The target was the transcriptional regulatory protein TcrA.

Target sequence: MRLLIVEDEKRLATSLARGLTAEGFAVDVVHDGLEGLHLAGQGLHDLVILDIMLPGMNGYRICAALRAAGHETPILMLTAKDGEYDEAEGLDTGADDYLTKPFSYVVLVARVRALLRRRAGSASPVLTAGTLRMDTAARRVHRGEEEVALTAKEFAVLEQLVLRAGEVVSKADILEHVWDFAYDGDPNIVEVYISTLRRKLGATAIRTVRGAGYRLEAL

Starting minibinder: DDERDRRRRRFFITLEILFLYLLQRIEKFEKKAENGEKITKKDIKKLIQILLYIIEAILKEFNR

Backbone model:
């Protein structure tokens, strides 16, 4: 899952990006509203964390512009609770959820995961494919009764395959959704993670479709 | 292992962000003092909210 943070307070943005990267997200950060609108408008992110008070363009206008352009990407707004802004702004901007500053990081993570589940069209935090069960809230994986220990990145790769169970997921799609814009290493890193997932889940768990990508097989 | 490490990282990041908000409050109070401005009830409520979040995070970590 790939997140965009649009936040002009650099220390807060760095702390959020560090935490969310450790959760297994690919995280892009910008500090300007116009740059945030540009990147979010590319449609490459699974969720946008958007501060309201930004240089360039405020978050309300960014959200409205994205919705007017037909982007349905989940948006979590970060607000400074102020009665003047709440009343004067008429806060029906098309955002999916709001979080008031100051906030707990644990609450932010929970809101991000809830919005991502809602986008997938499921209220359940558990993804299933055959005997494979992924609890996306607890970040735990089971194969039948056996828990399988995955790193955050391994979990993120498997999640992409389970979300598209029965479909071929390209190496490029996995790279784009699991690694951020700053990744300039070898794209074959995906093959290393697929190899590790095969070792942990079973040799036949993931099929390579030559020239096209990978498909999760029923276990 | 990974679950314990994840919980520890979330706890420290939670504290880090809450301390950033405390620092922002301290800076605002210093600016108000320099400008001769009065600290409002709203200012005190925000400070109390941050302190309560810090206490809650600590208690949750130690009451496992």
């Amino acid at each position: 899952m790939r997140l965009l943070i649009v936040e002009d307070e650099k220390r807060l943005a760095t702390s959020l990006a560090r935490g969310l990267t450790a959760e297994g997200f690919a995280v892009d950060v910008v500090h300007d509203g116009l740059e945030g609108l540009h990147l979010a408008g590319q449609g490459l992110h699974d969720l946008v964390i958007l501060d309201i008070m930004l240089p360039g363009m405020n978050g309300y206008r960014i959200c409205a512009a994205l919705r007017a352009a037909g982007h349905e990407t989940p948006i979590l707004m970060l607000t400074a609770k102020d009665g003047e802004y709440d009343e004067a702004e008429g806060l029906d901007t098309g955002a999916d959820d709001y979080l008031t500053k100051p906030f707990s990081y644990v609450v932010l993570v929970a809101r991000v995961r809830a919005l991502l589940r809602r986008r997938a069209g499921s209220a359940s935090p558990v993804l299933t494919a055959g005997t494979l069960r992924m609890d996306t809230a607890a970040r735990r994986v089971h194969r039948g009764e056996e828990e399988v220990a995955l790193t955050a990145k391994e979990f993120a790769v498997l999640e992409q395959l389970v979300l598209r169970a029965g479909e071929v997921v390209s190496k490029a799609d996995i790279l784009e959704h699991v690694w951020d814009f700053a990744y300039d290493g070898d794209p074959n890193i995906v093959e290393v993670y697929i190899s590790t997932l095969r070792r942990k889940l079973g040799a036949t768990a993931i099929r390579t479709v030559r020239g096209a990508g990978y498909r999760l097989e029923a276990l | 292992d990974d679950e314990r490490d994840r919980r520890r990282r979330r706890f420290f990041i939670t504290l880090e962000i809450l301390f950033l908000y405390l620092l922002q409050r301290i800076e605002k109070f210093e600016k108000k003092a320099e400008n001769g401005e009065k600290i409002t009830k709203k200012d005190i409520k925000k400070l109390i909210q941050i302190l309560l979040y810090i206490i809650e995070a600590i208690l949750k970590e130690f009451n496992r």

All structures and outcomes here are computed predictions, and none has been checked by experiment.

Trial 1 made two replacements in the starting binder, E16->R and E27->Q. The short version: likely worse binding. Binder E16 had formed a hydrogen bond with target S15 and a salt bridge with target R18, while E27 only grazed target R11. An arginine facing R18 could have turned attraction into repulsion, but the variant could not be placed reliably, and neither replacement was tried alone. The starting design remained the reference, meaning the best design so far and the basis for the next trial.

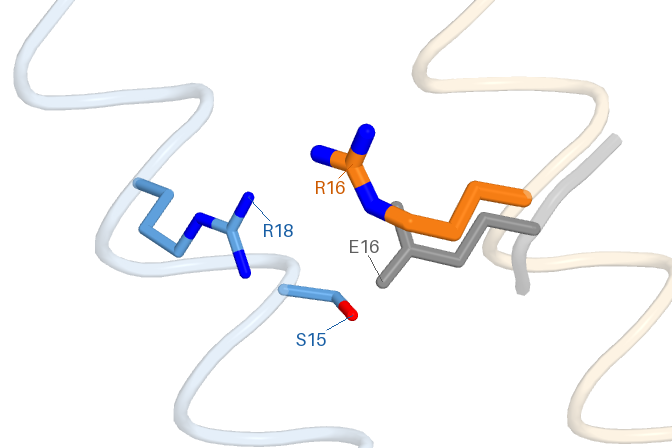
E16->R beside target S15 and R18, with the old side chain in gray, the new one in orange and target residues in blue. The close-ups each come from a single predicted structure, whose polar contacts are dashed; only those that persist from model to model count as bonds in the text.

Trial 2 paired E3->T with I17->L. Here's the takeaway: predicted binding held steady. Threonine gave up E3's salt bridge to target R140. Leucine kept I17's packing against target L16 and Y105 but not against L12 and S15. Elsewhere, binder T14 gained a hydrogen bond to the backbone of target Y105, and binder K42 settled against target D82. The gains and losses may have cancelled, and neither replacement was kept.

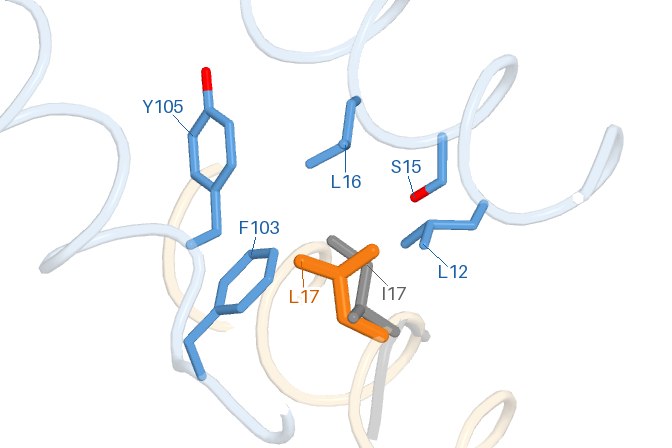
I17->L among target L12, S15, L16, F103 and Y105.

What K42->R did to predicted binding in trial 3 was essentially nothing. The lysine, on the binder's second helix, had only brushed target D82, and arginine made similarly faint contact with D82 and G83. Trading one long, positive side chain for another changed little here, and the reference stayed.

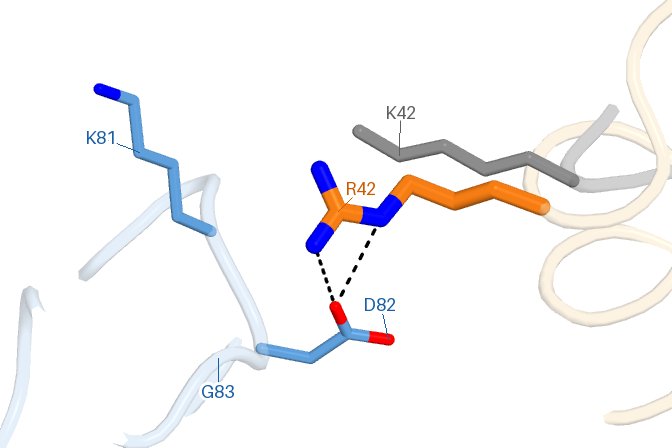
K42->R near target K81, D82 and G83.

The short version for trial 4, D2->N: likely no change. Neither aspartate nor asparagine made lasting contact with the target from this spot near the binder's N-terminus, which probably explains why the charge was dispensable. The replacement was dropped.

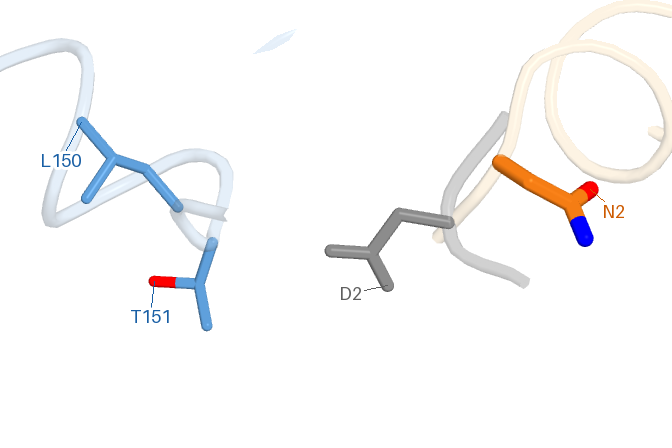
D2->N with target L150 and T151.

Trial 5 combined D2->N with R6->Q, and the takeaway was that modelled binding stayed level. Binder N2 just reached target L150, while glutamine lost R6's packing against target R139. Binder R10 picked up packing against target E23. The R139 contact seemed either minor or easily offset, and the reference was unchanged.

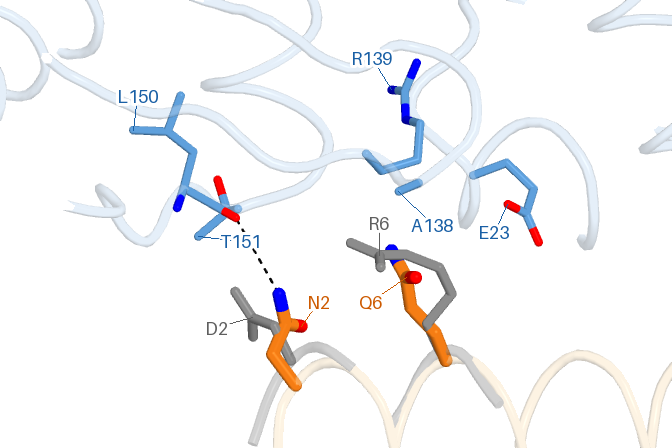
R6->Q and D2->N with target E23, A138, R139, L150 and T151.

In trial 6, T14->M and K42->D did next to nothing to predicted binding. Binder T14 had lightly touched target S104, Y105 and V106, and the longer methionine packed against S104 and Y105. Aspartate lost K42's faint contact with target D82. The added packing brought no net benefit in this pairing, so both replacements were set aside.

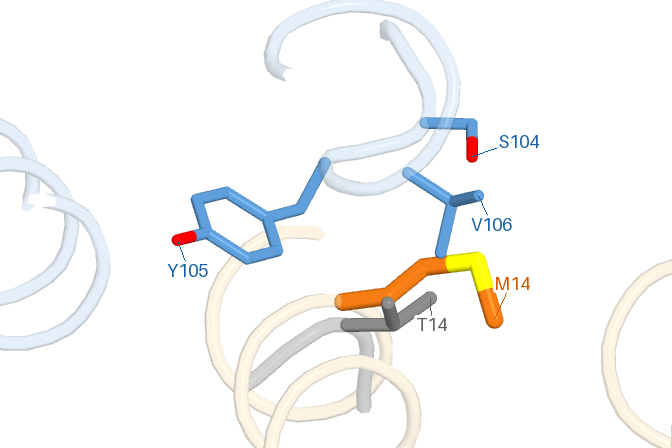
T14->M beside target S104, Y105 and V106.

Trial 7 tried D2->L. In short: likely no change in binding. Where aspartate had no stable partner, leucine skimmed target A149 and L150, and binder K42 came to rest on target D82. A hydrophobic side chain generally pays off when it is buried, and this one probably stayed too exposed. It was not kept.

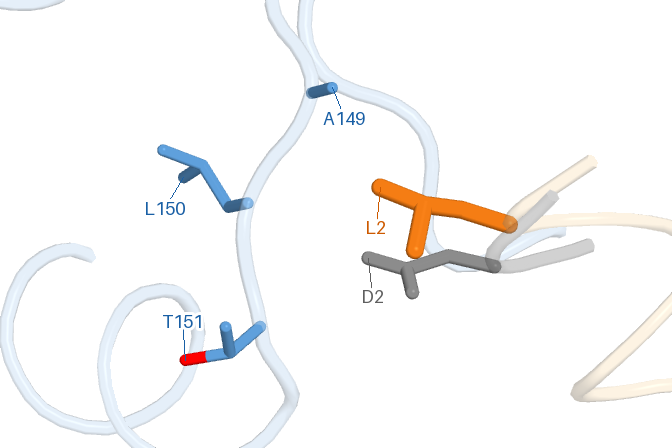
D2->L near target A149, L150 and T151.

Here's the takeaway for trial 8, R6->Q with E27->G: computed binding was about the same, though the variant's position on the target was uncertain. In the reference, binder R6 lay against target R139 and E27 grazed target R11. Without a trustworthy new structure, contacts could not explain the result. The reference stood.

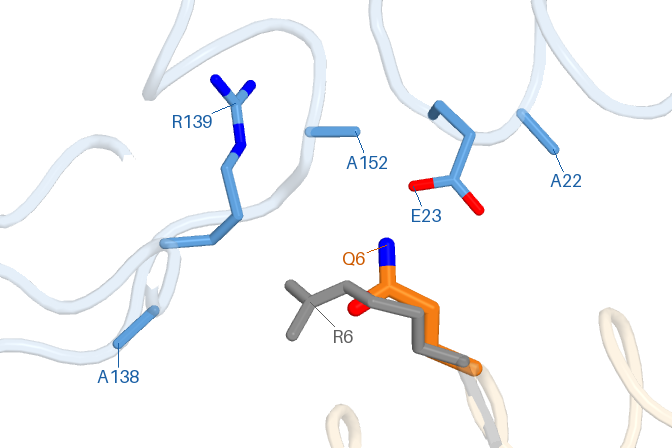
R6->Q with target A22, E23, A138, R139 and A152.

What E3->P did in trial 9 was leave predicted binding roughly where it had been. Proline could not maintain E3's salt bridge and only brushed target R140, while binder D1 gained a backbone-to-backbone hydrogen bond with target L150. Proline is often tolerated in a helix's first turn, which may be why it cost so little. It was not carried forward.

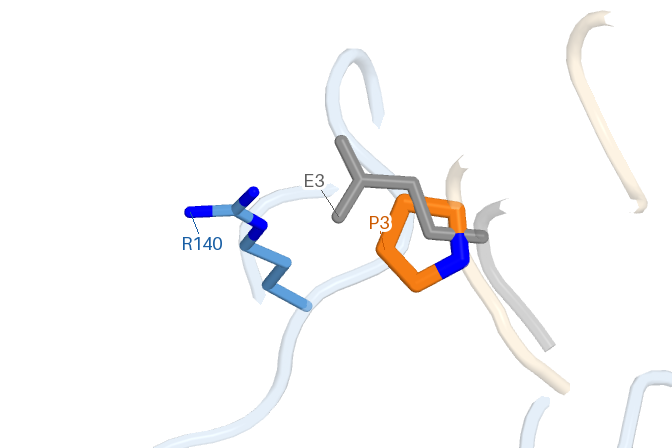
E3->P beside target R140.

The short version for trial 10, L18->Y: likely better binding. Leucine had scarcely reached target F103, whereas tyrosine lay against P102, F103 and S104 of that target loop. The larger, flat ring probably covered surface that leucine could not. Binder T14 also gained a hydrogen bond to the backbone of target Y105, although binder I17 lost its packing with target S15 and L16, as did binder Y21 with F103. This variant became the reference.

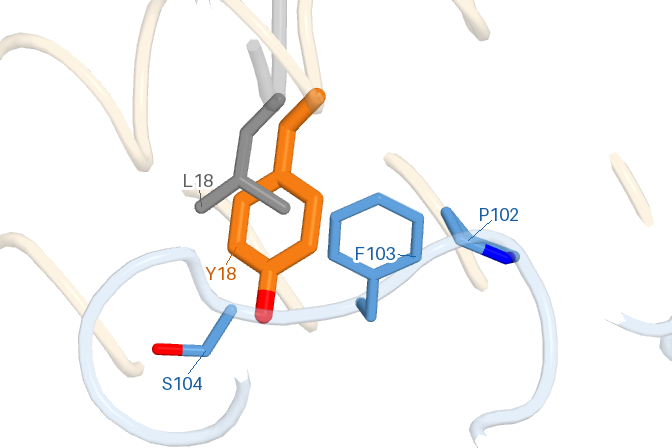
L18->Y with target P102, F103 and S104.

Trial 11 added R6->P, and the takeaway was that predicted binding held steady. In the new reference, binder R6 hydrogen-bonded to the backbone of target A138 and rested on R139. Proline did neither, and binder E3's salt bridge to target R140 also disappeared. New salt bridges from binder R9 to target E23 and from binder E27 to target R11 may have compensated. The reference kept R6.

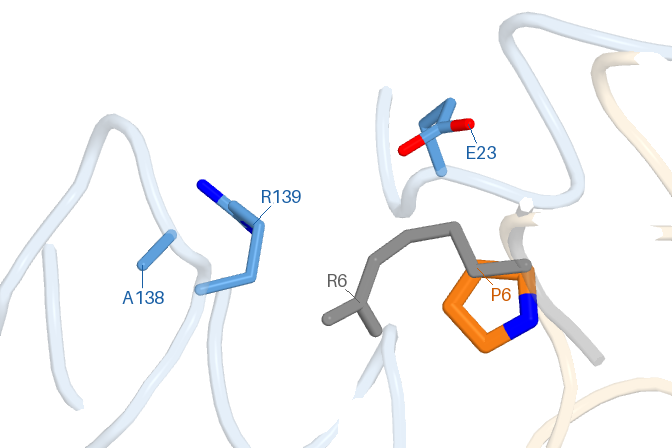
R6->P near target E23, A138 and R139.

What Y21->F did to predicted binding in trial 12 was improve it. Tyrosine had packed against target K101 and P102, and phenylalanine kept those while adding L12 and F103. Without the hydroxyl, the ring presumably fitted better among these largely nonpolar neighbors. Binder I17 and I50 gained packing with target L16 and P102, respectively, and binder E27 formed a salt bridge with target R11. Meanwhile, binder R6 lost its packing with target R139, and binder T14 lost its hold on target S104 and the Y105 backbone. The reference now carried both Y18 and F21.

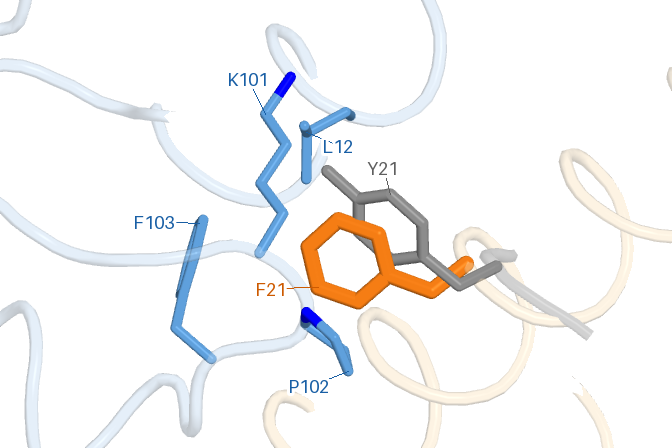
Y21->F among target L12, K101, P102 and F103.

Trial 13 paired I13->V with F21->E. The short version: likely much worse binding. Valine still met target Y105, as I13 had. Glutamate kept only target P102, giving up the ring's contacts with L12, K101 and F103, and binder I17 came away from target L16. Gains at binder R10 and T14 did not make up the difference. A charge in a hydrophobic site was the more plausible cause, though the replacements were not tested separately. Both were discarded.

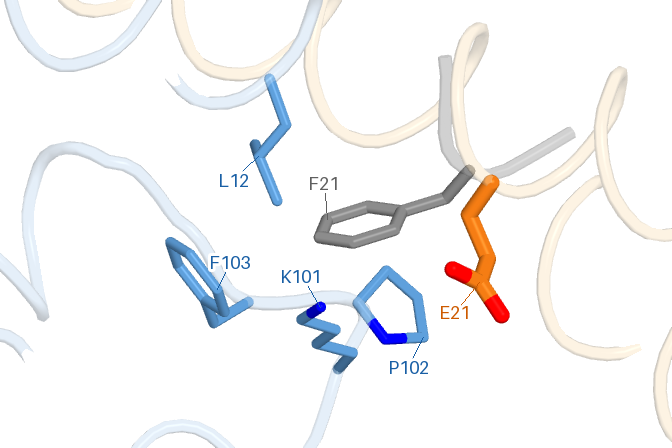
F21->E among target L12, K101, P102 and F103.

Here's the takeaway for trial 14, I17->L with L20->I: modelled binding improved. Binder L17 kept target L16 and Y105 and exchanged L12 and S15 for F103. Binder I20 retained L20's contact with target R11 and added L12. Binder R10 also gained packing with target V106, and T14 regained target S104 and the hydrogen bond to the Y105 backbone.

Leucine and isoleucine differ only in branching, so the gain probably came from shape, with I20 covering the residue that L17 had left. I17->L had shown no benefit in trial 2, but with a different partner and background, so neither replacement could take sole credit. Both entered the reference.

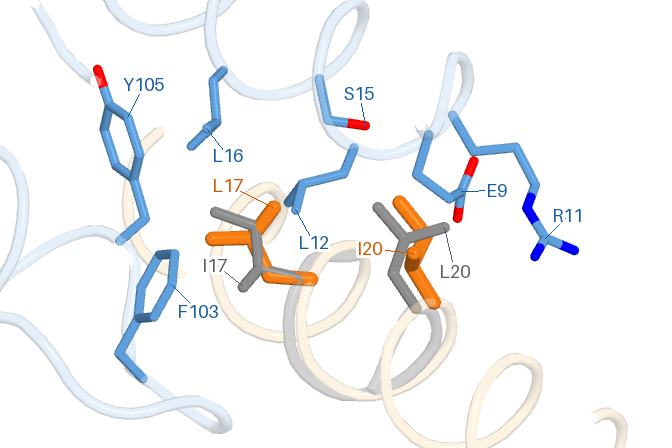
I17->L and L20->I, with the old binder laid onto the new pose, near target R11, L12, S15, L16, F103 and Y105.

In trial 15, what Y18->S and F21->V did to predicted binding was reduce it sharply. Serine only grazed target P102 and F103, where Y18 had packed along P102 to S104. Valine kept target K101 and P102 but lost F21's reach to L12 and F103. Binder Q24 also lost a hydrogen bond to target E9, and binder E27 ended up near that same negative charge. Removing both rings probably left the loop poorly covered, although their separate shares were unknown. The reference stayed.

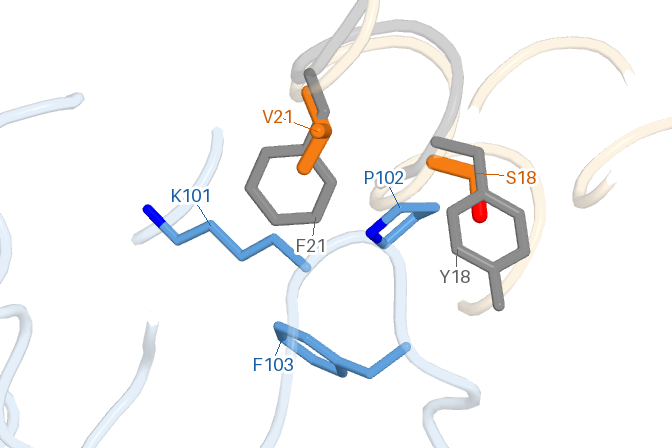
F21->V and Y18->S, with the old binder laid onto the new pose, beside target K101, P102 and F103.

The best design overall came from trial 14 and carried I17->L, L18->Y, L20->I and Y21->F. It was predicted to bind far better than the start, with a confidently modelled interface.

Final sequence: DDERDRRRRRFFITLELYFIFLLQRIEKFEKKAENGEKITKKDIKKLIQILLYIIEAILKEFNR

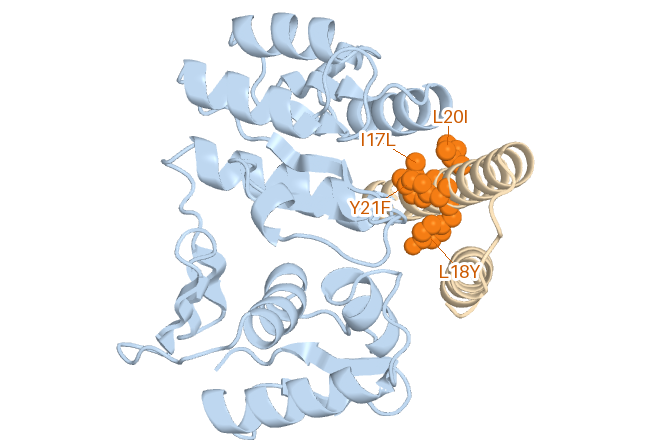
The whole final complex, with the target in pale blue, the binder in pale orange and side chains that differ from the start as orange spheres.

For TcrA, the predictions favored a binder whose first helix fitted closely against the target's K101 to Y105 stretch and nearby L12 and L16. The clearest preferences were aromatic: tyrosine at binder position 18 and phenylalanine at 21, each supported by a single replacement. Branched hydrophobic side chains completed that face, with L17 and I20 favored as a pair, I13 against target Y105, and the second helix's I50 joining Y53 on target P102. Binder T14 supplied a hydrogen bond to the target backbone.

Around this core, the favored design kept complementary polar pairs: binder R10 with target E23, binder E16 with target S15 and R18, binder Q24 with target E9, binder E27 with target R11, and binder R25 and K28 with target D82. Most were never varied, so their importance was only inferred from the structure.

Replacements at binder positions 2, 3, 6 and 42 brought no predicted gain. The changes to avoid, each seen only in a paired trial, appeared to be a charge at position 21, small side chains in place of the rings at 18 and 21, and, less certainly, a positive charge at 16 facing target R18.